# Antibody Fv variants against BolA

An arginine on a helix of the BolA protein from Rhodobacterales stands at the centre of this site, where both chains of the starting antibody Fv meet it. All structures and binding outcomes described here come from computation, not measurement.

Target sequence: MGRKMDRAAEIRATLERSFDAQFLEVVDESAQHNGHAGAPDGGQSHFRVRIRAPELSAMSRINRHRAIHGAIGSDLMGKIHALAIEVDA

Starting design: VH: EVQLVQSGAEVKKPGESLKISCKGSGYSFERYHIGWVRQMPGKGLEWMGIIIPLVGFTRYSPSFQGQVTISADKSITTAYLQWSSLKASDTAMYYCARTVLFYDEGDIDLWGQGTLVTVSS VL: DIVMTQTPLSSPVTLGQPASISCRSSQSVRLTEDESLLSWLQQRPGQPPRLLIYEASNRFSGVPDRFSGSGAGTDFTLKISRVEAEDVGVYYCMQVLKVPNTFGGGTKVEIK

Modelled complex:
């Protein structure tokens, strides 16, 4: 793989195509976790998502989590160590 | 063994309803989005919309919003495209495709074989 | 909606000679500085479309190396270095950055 990685942009794109987001923020928080075991080269391991979308507001917390993971997809999810999810009501 | 198999060709009259299917097999169906593409006779491709089968949510092209219904039943690994009242202008080939935004090593480009819908006025 | 414009509409080519297809978008389809979410599809007669190129320049697995994609932002090119009989068909660009996703009008490649 010779492609430059911008995982925050990739996560954002998957969520934008999946949900009609009224608000969407994706933040790379990897700097707050530097030096931890398992951190990949170049950071980009820890992300926070904050999203408001009508389809998510009607779901339980467990279903919101599943929907967001499903939108991101197993391949991209497999490349990150932690994802914090905040769904605005 | 990984495949999308669509239901067979349909010949209908204007005003009739129709539901065509796209069955996925050989992979974890709910983990991937399914998109629908229309191709009118002799014309190009048109993106109709996608569905996230895990939760059943859909996104439509504005041109198709309110004109068709996209749905899925993950218990039988099947996506659907449905009209409540067909028009002659719905005559087209309809493809389903498993869509990803970012390709990884080992990903498969997966399309159904197409369903020809003919609506005679 | 992002409008995708392809040229030429028809490209008759002598067997073994190159073909070049242009695609322009009405807005940038750039996701990042280095990535544009532009795909190229091939549709052979009587078949569903298949993916050739993703992210403007990445050749999909199993696609012959005579196919190459280039470009970024709004201006993209698909090249076939030596056209073979099996390359006859219609080629489409597709942007996948914005919903709705949109296709170019298609370019028919045929042997003259």
């Amino acid at each position: 793989m010779g492609r430059k990685m911008d995982r925050a942009a990739e996560i954002r794109a998957t969520l934008e195509r999946s949900f009609d987001a009224q608000f969407l923020e994706v933040v790379d928080e990897s700097a707050q976790h530097n030096g931890h075991a398992g951190a990949p080269d170049g950071g980009q391991s820890h992300f926070r998502v904050r999203i408001r979308a009508p389809e998510l507001s009607a779901m339980s917390r467990i279903n919101r989590h599943r929907a967001i993971h499903g939108a991101i997809g197993s391949d991209l999810m497999g490349k990150i160590h932690a994802l914090a999810i905040e769904v605005d009501a | 063994e990984v495949q999308l198999v669509q239901s067979g060709a349909e010949v209908k009259k204007p005003g009739e309803s129709l539901k065509i299917s796209c069955k996925g097999s050989g992979y974890s169906f709910e983990r991937y989005h399914i998109g629908w593409v229309r191709q009118m006779p002799g014309k190009g491709l048109e993106w109709m919309g996608i569905i996230i089968p895990l939760v059943g949510f859909t996104r439509y092209s504005p041109s198709f919003q309110g004109q068709v219904t996209i749905s899925a039943d993950k218990s039988i690994t099947t996506a659907y495209l449905q009209w409540s009242s067909l028009k002659a202008s719905d005559t087209a080939m309809y493809y389903c495709a498993r869509t990803v935004l970012f390709y990884d090593e080992g990903d498969i480009d997966l399309w159904g074989q197409g369903t020809l819908v003919t609506v005679s006025s | 909606d992002i409008v995708m414009t392809q040229t030429p509409l028809s490209s008759p080519v002598t067997l073994g000679q190159p073909a070049s297809i242009s695609c322009r978008s009405s807005q940038s389809v750039r996701l990042t500085e280095d990535e544009s979410l532009l795909s190229w599809l091939q549709q052979r007669p009587g078949q569903p479309p298949r993916l050739l190129i993703y992210e403007a320049s990445n050749r999909f697995s199993g696609v012959p190396d005579r196919f190459s994609g280039s470009g970024a932002g709004t201006d993209f090119t698909l090249k076939i270095s030596r056209v073979e009989a099996e390359d006859v068909g219609v080629y489409y660009c597709m942007q996948v950055l914005k919903v709705p996703n949109t296709f170019g009008g298609g370019t028919k490649v045929e042997i003259k």

That arginine is target Arg17. Binder residues are marked heavy or light and numbered sequentially along each chain, not by an antibody scheme. Each step makes substitutions in the template, the best design so far, and is compared with it.

Step 1. With heavy Arg59 to Ser and light Asn58 to Asp in place, predicted binding is far worse than the template's. Heavy Arg59, in CDR-H2, hydrogen-bonds to the backbone of target Glu16, Arg17 and Phe19, while light Asn58 in CDR-L2 only grazes target Arg3. The variant has no reliable placement. Loss of the backbone bonds is the likelier cause, though the substitutions are not separated.

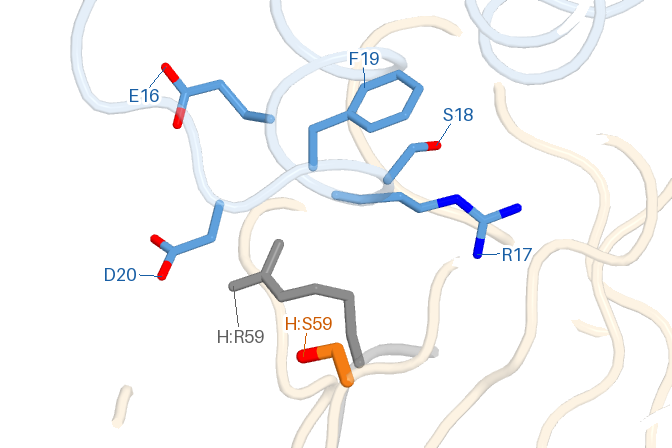
Heavy Arg59 to Ser laid onto the template's pose near target Glu16 to Asp20, with the old side chain gray, the new one orange and target residues blue. Throughout, dashed lines are the polar contacts of just the one model drawn; the text follows the consensus of the predictions, so the two can differ.

Step 2. As far as predicted binding goes, heavy Arg59 to Thr is highly detrimental. This substitution alone leaves the complex uncertain. Threonine is probably too short to reach the backbone carbonyls at the end of the target helix, which suit arginine's positively charged hydrogen-bond donors.

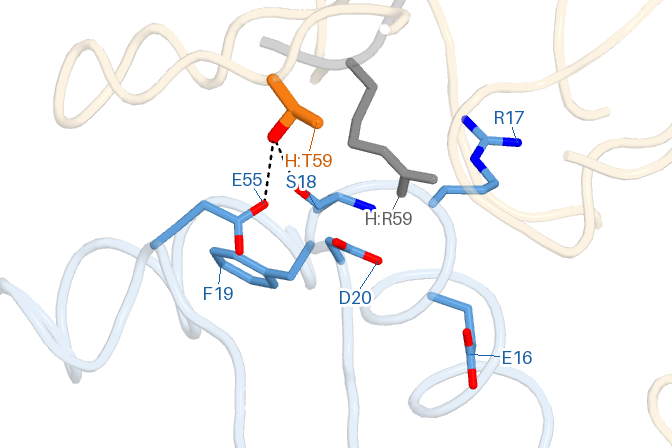
Heavy Arg59 to Thr, with target Glu16, Arg17, Ser18 and Phe19.

Step 3. If heavy Ile50 to Tyr and heavy Arg59 to Tyr are made, the binder is expected to bind far worse. In the template, heavy Ile50 of CDR-H2 rests against target Arg17; the variant cannot be placed with confidence. A ring may crowd that spot, but losing heavy Arg59 could be enough by itself.

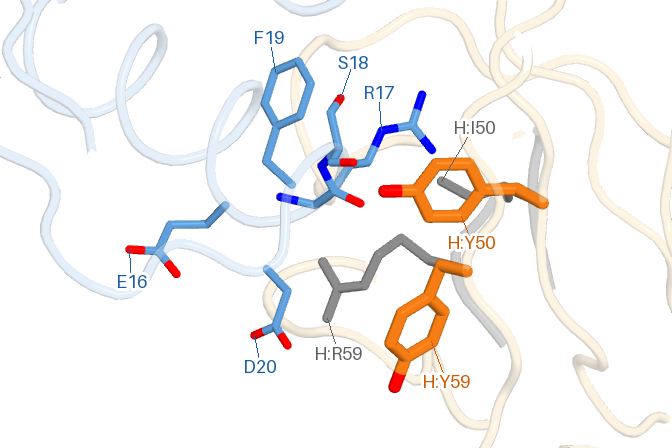
Heavy Ile50 to Tyr and Arg59 to Tyr, overlaid on the template's pose by target Glu16, Arg17 and Phe19.

Step 4. With heavy Ile52 to Leu in place, the target is predicted to be engaged far better, and this variant becomes the template. The CDR-H2 side chain shifts its contact from target Ser18 to Ala71, and heavy His33 gains a hydrogen bond to target Ser18. Moving the branch away from the backbone may make room for that bond while keeping a nonpolar contact.

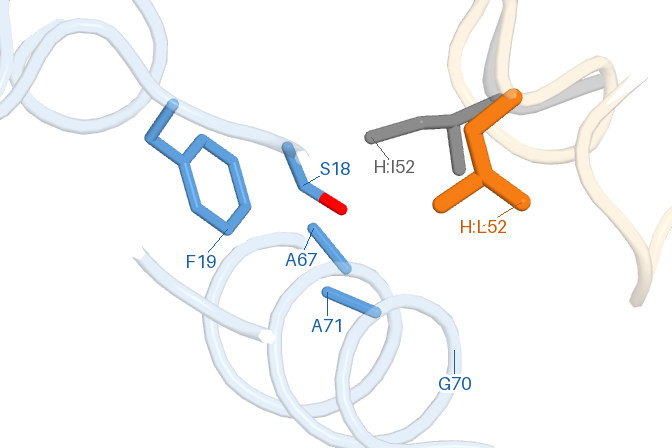
Heavy Ile52 to Leu, with target Ser18, Gly70 and Ala71.

Step 5. For modelled binding, heavy Phe57 to Glu is highly detrimental. The CDR-H2 ring lies against target Phe19, Glu55 and Met59, and no dependable complex emerges with glutamate. A negative charge probably fits poorly between nonpolar side chains and another acid.

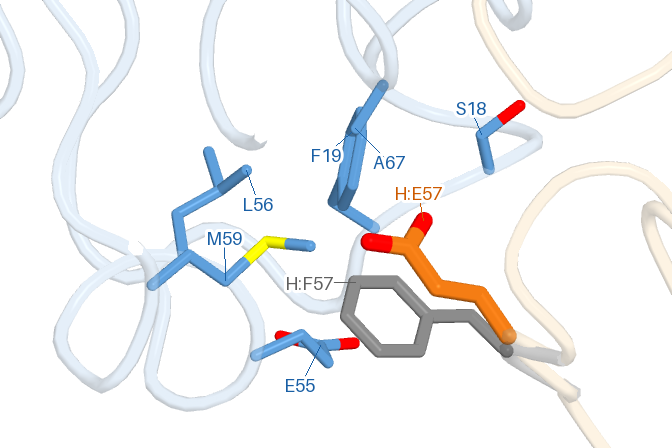
Heavy Phe57 to Glu, set onto the template's pose beside target Phe19, Glu55 and Met59.

Step 6. If heavy His33 to Asp is made, the binder is predicted to bind worse. The CDR-H1 histidine lies against target Arg17 and hydrogen-bonds to both it and Ser18. Aspartate instead makes only a salt bridge with target Arg17, which apparently does not repay the lost packing and hydrogen bonds.

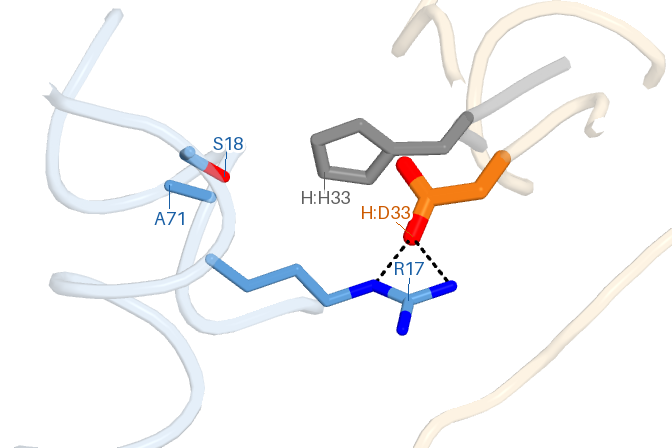
Heavy His33 to Asp, with target Arg17, Ser18 and Ala71.

Step 7. With heavy Phe57 to Arg and light Glu35 to Gln in place, computed binding is far worse, and the binder's position is unresolved. Glutamine removes a CDR-L1 charge close to target Glu10, which should ease repulsion. Arginine at the largely nonpolar patch of target Phe19 and Met59 is therefore the stronger suspect, though neither substitution is tested alone.

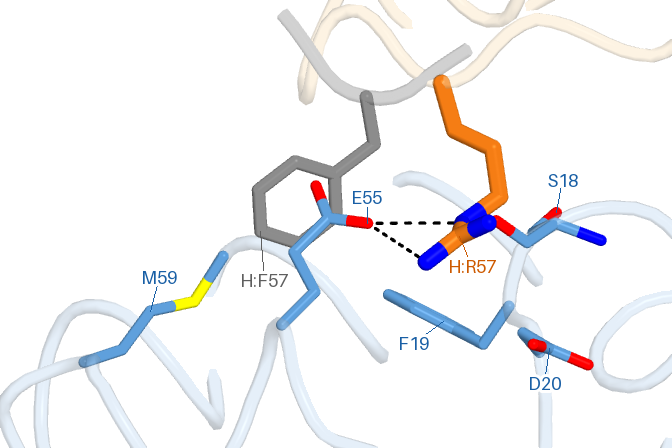
Heavy Phe57 to Arg, with target Phe19, Glu55 and Met59.

Step 8. As far as predicted binding goes, heavy Leu54 to Gln with light Thr32 to Glu is highly detrimental. In the template, heavy Leu54 (CDR-H2) leans on target Arg66 and light Thr32 (CDR-L1) on target Asp6. The variant gives no trustworthy arrangement. Lost nonpolar packing, a new acid beside target Asp6, or both could be responsible.

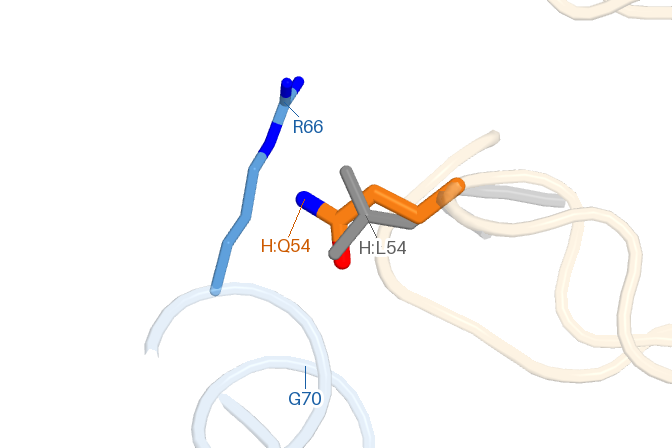
Heavy Leu54 to Gln, overlaid on the template's pose near target Arg66 and Gly70.

Step 9. If heavy Arg59 to Tyr and heavy Asp107 to Tyr are made, binding is expected to be far worse. Replacing the CDR-H3 aspartate removes a like charge near target Asp75, yet the model settles on no clear complex. Any relief is probably outweighed by losing the arginine's bonds to the target backbone.

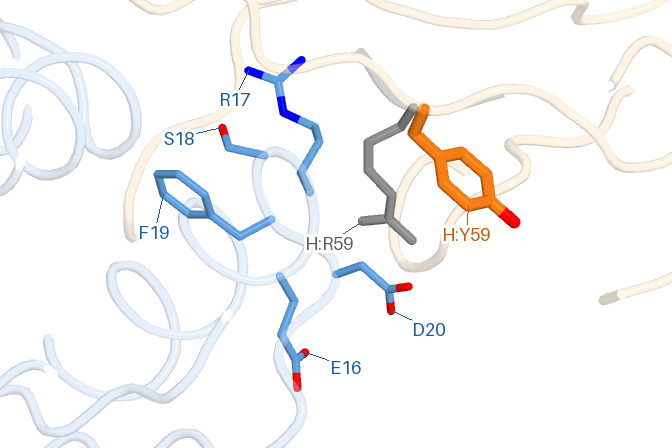
Heavy Arg59 to Tyr, laid onto the template's pose by target Glu16, Phe19 and Asp20.

Step 10. With heavy His33 to Trp in place, the target is predicted to be engaged far worse. No reliable binding geometry remains. The larger ring probably cannot fit where histidine hydrogen-bonds to target Arg17 and Ser18.

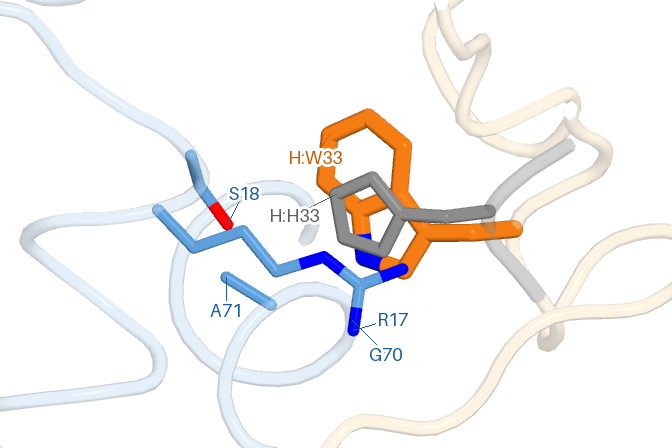
Heavy His33 to Trp, with target Arg17, Ser18, Gly70 and Ala71.

Step 11. For computed binding, heavy Phe57 to Asn is highly detrimental. The ring's contacts with target Phe19, Glu55 and Met59 give way to an uncertain placement. Asparagine is neutral, which suggests that this position needs nonpolar surface and that avoiding charge is not enough.

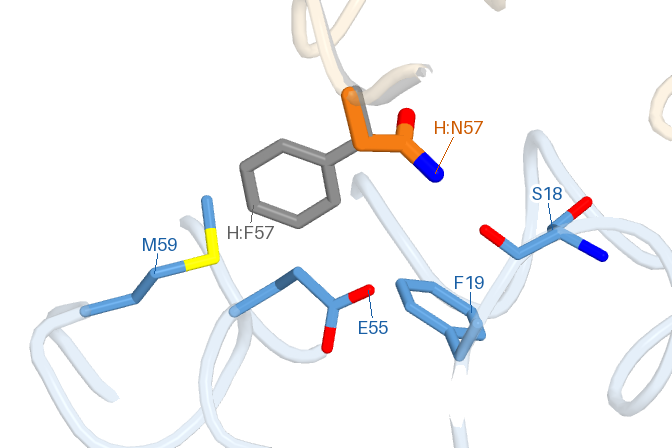
Heavy Phe57 to Asn, set onto the template's pose near target Phe19, Glu55 and Met59.

Step 12. If heavy Asp104 to Ser and light Glu35 to Thr are made, the binder is predicted to bind better, and both enter the template. Heavy Asp104 in CDR-H3 forms a salt bridge with target Lys79 but sits against target Asp75; serine gives up the bridge and hydrogen-bonds to that aspartate. Light Glu35 lies near target Glu10, whereas threonine makes no lasting contact. Both substitutions plausibly reduce repulsion, and their shares cannot be separated.

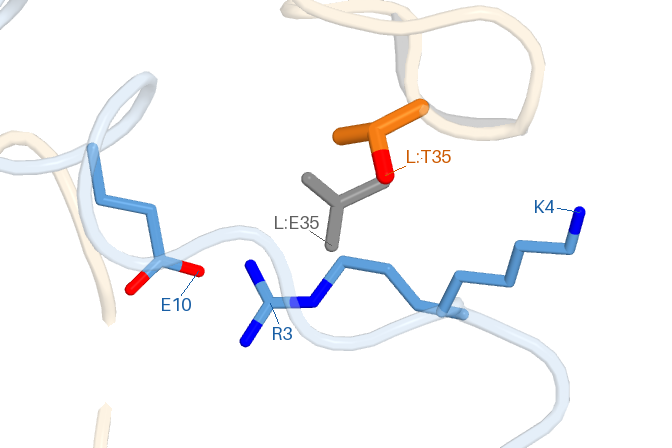
Light Glu35 to Thr, with target Arg3, Lys4 and Glu10.

Step 13. With heavy Arg59 to Met in place, modelled binding is far worse, and the complex is poorly defined. Methionine is long enough to offer some packing but cannot donate hydrogen bonds to the backbone of target Glu16 and Phe19. Arginine's charged tip therefore seems to matter beyond its reach alone.

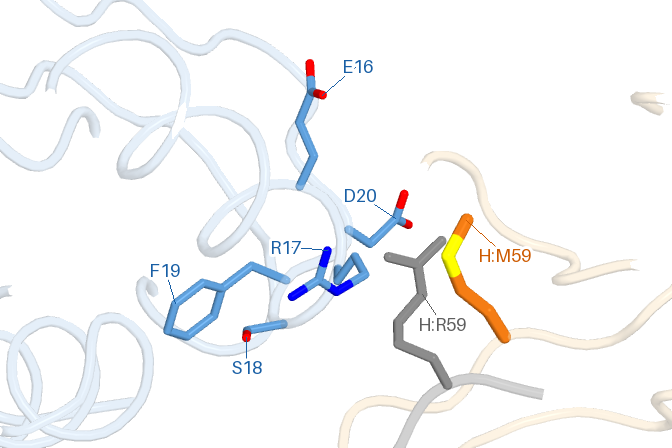
Heavy Arg59 to Met, with target Glu16, Ser18, Phe19 and Asp20.

Step 14. As far as predicted binding goes, heavy Phe102 to Tyr is detrimental. The CDR-H3 phenylalanine lies on target Glu10 and Thr14, while tyrosine contacts target Arg3 instead. The added hydroxyl may draw the ring away from its seat on the helix.

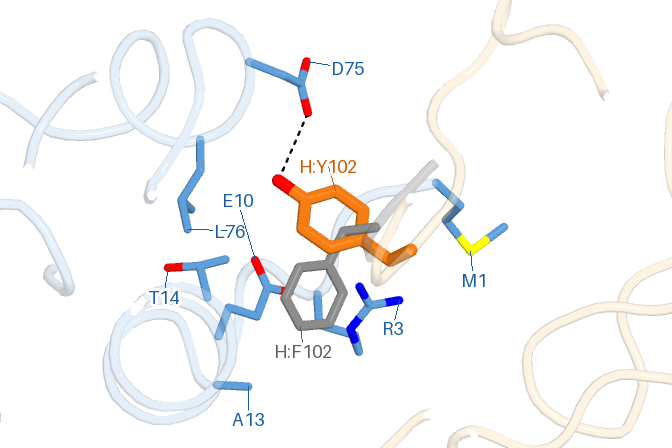
Heavy Phe102 to Tyr, with target Arg3, Glu10 and Thr14.

Step 15. If heavy Arg31 to Gln and heavy His33 to Phe are made, the binder is expected to bind far worse. Heavy position 31 in CDR-H1 only brushes target Gly70 either way. Phenylalanine touches target Ser18 and Ala71 but lacks histidine's hydrogen bonds. Heavy Ile50 also loses contact with target Arg17, although heavy Phe57 gains one with target Ser18. A looser hold on target Arg17 is the likely explanation, though neither substitution is isolated.

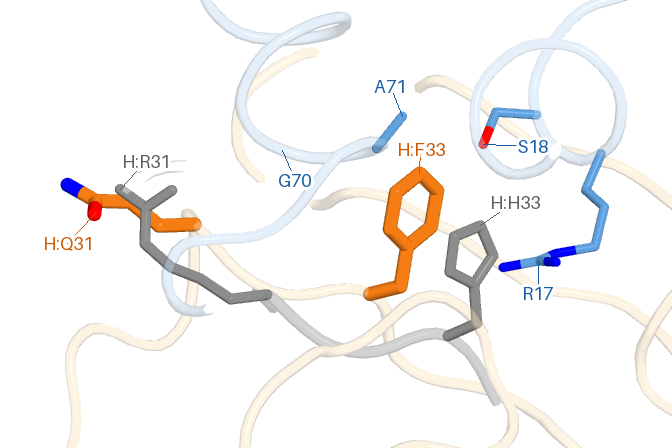
Heavy His33 to Phe and Arg31 to Gln, with target Arg17, Ser18, Gly70 and Ala71.

Step 16. With light Leu31 to Phe in place, the target is predicted to be engaged far worse. This CDR-L1 position keeps its contacts with target Ala9 and Glu10 and adds Ala13, so the contacts do not explain the decline.

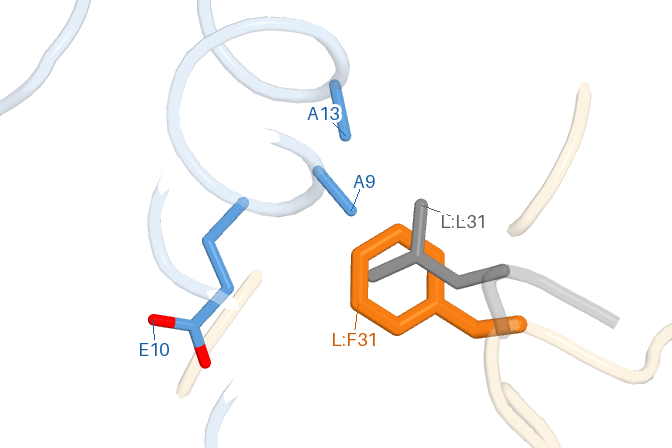
Light Leu31 to Phe, with target Ala9, Glu10 and Ala13.

Step 17. For predicted binding, heavy Phe57 to Leu is beneficial, and it is carried forward. Leucine stays against target Phe19 and Glu55 and trades Met59 for Ser18. Unlike the polar replacements tried here, it preserves a nonpolar surface, and its smaller shape may sit more comfortably.

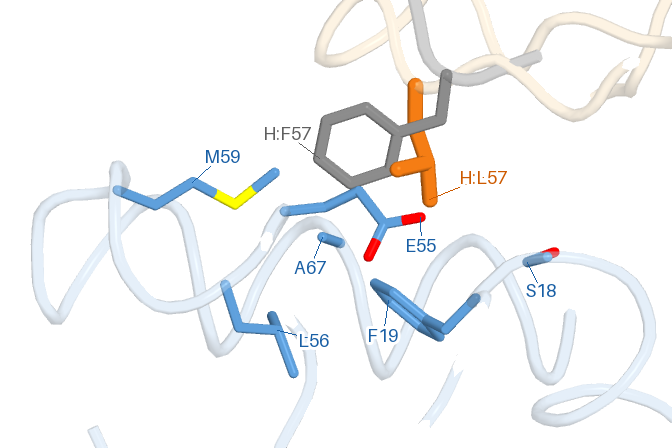
Heavy Phe57 to Leu, with target Ser18, Phe19, Glu55 and Met59.

The best design overall combines heavy Ile52 to Leu, heavy Phe57 to Leu, heavy Asp104 to Ser and light Glu35 to Thr. Its interface is modelled with confidence, and it is predicted to bind far better than the starting design.

Final design: VH: EVQLVQSGAEVKKPGESLKISCKGSGYSFERYHIGWVRQMPGKGLEWMGIILPLVGLTRYSPSFQGQVTISADKSITTAYLQWSSLKASDTAMYYCARTVLFYSEGDIDLWGQGTLVTVSS VL: DIVMTQTPLSSPVTLGQPASISCRSSQSVRLTEDTSLLSWLQQRPGQPPRLLIYEASNRFSGVPDRFSGSGAGTDFTLKISRVEAEDVGVYYCMQVLKVPNTFGGGTKVEIK

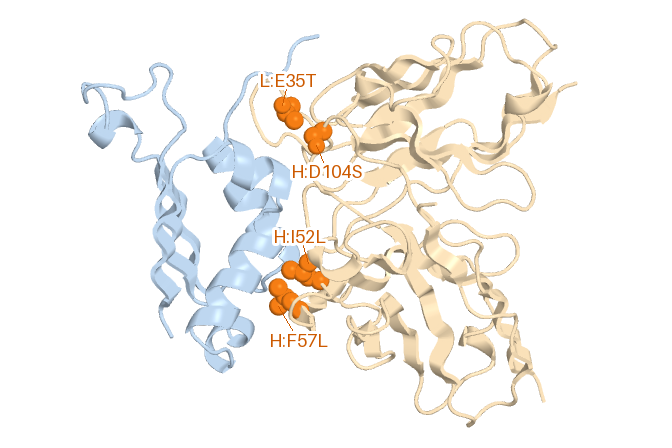
The whole final complex, with the target pale blue, the binder pale orange and side chains that differ from the start as orange spheres.

The predictions favor a binder built around target Arg17 and the end of its helix. They favor arginine at heavy 59 for bonding to the target backbone, and histidine at heavy 33 for bonding to target Arg17 and Ser18; every variant replacing either fares worse. Heavy Ile50, Thr99 and Leu101 and light Val99 complete the modelled surroundings of target Arg17, though none is varied alone.

Around this core, the predictions prefer leucine at heavy 52, heavy 57 and light 31, and phenylalanine at heavy 102. Near target Asp75 and Glu10, they prefer small neutral polar residues at heavy 104 and light 35, judged as a pair, over acids. They argue against polar or charged side chains at heavy 57, larger rings at heavy 33, a ring at light 31 and an added hydroxyl at heavy 102.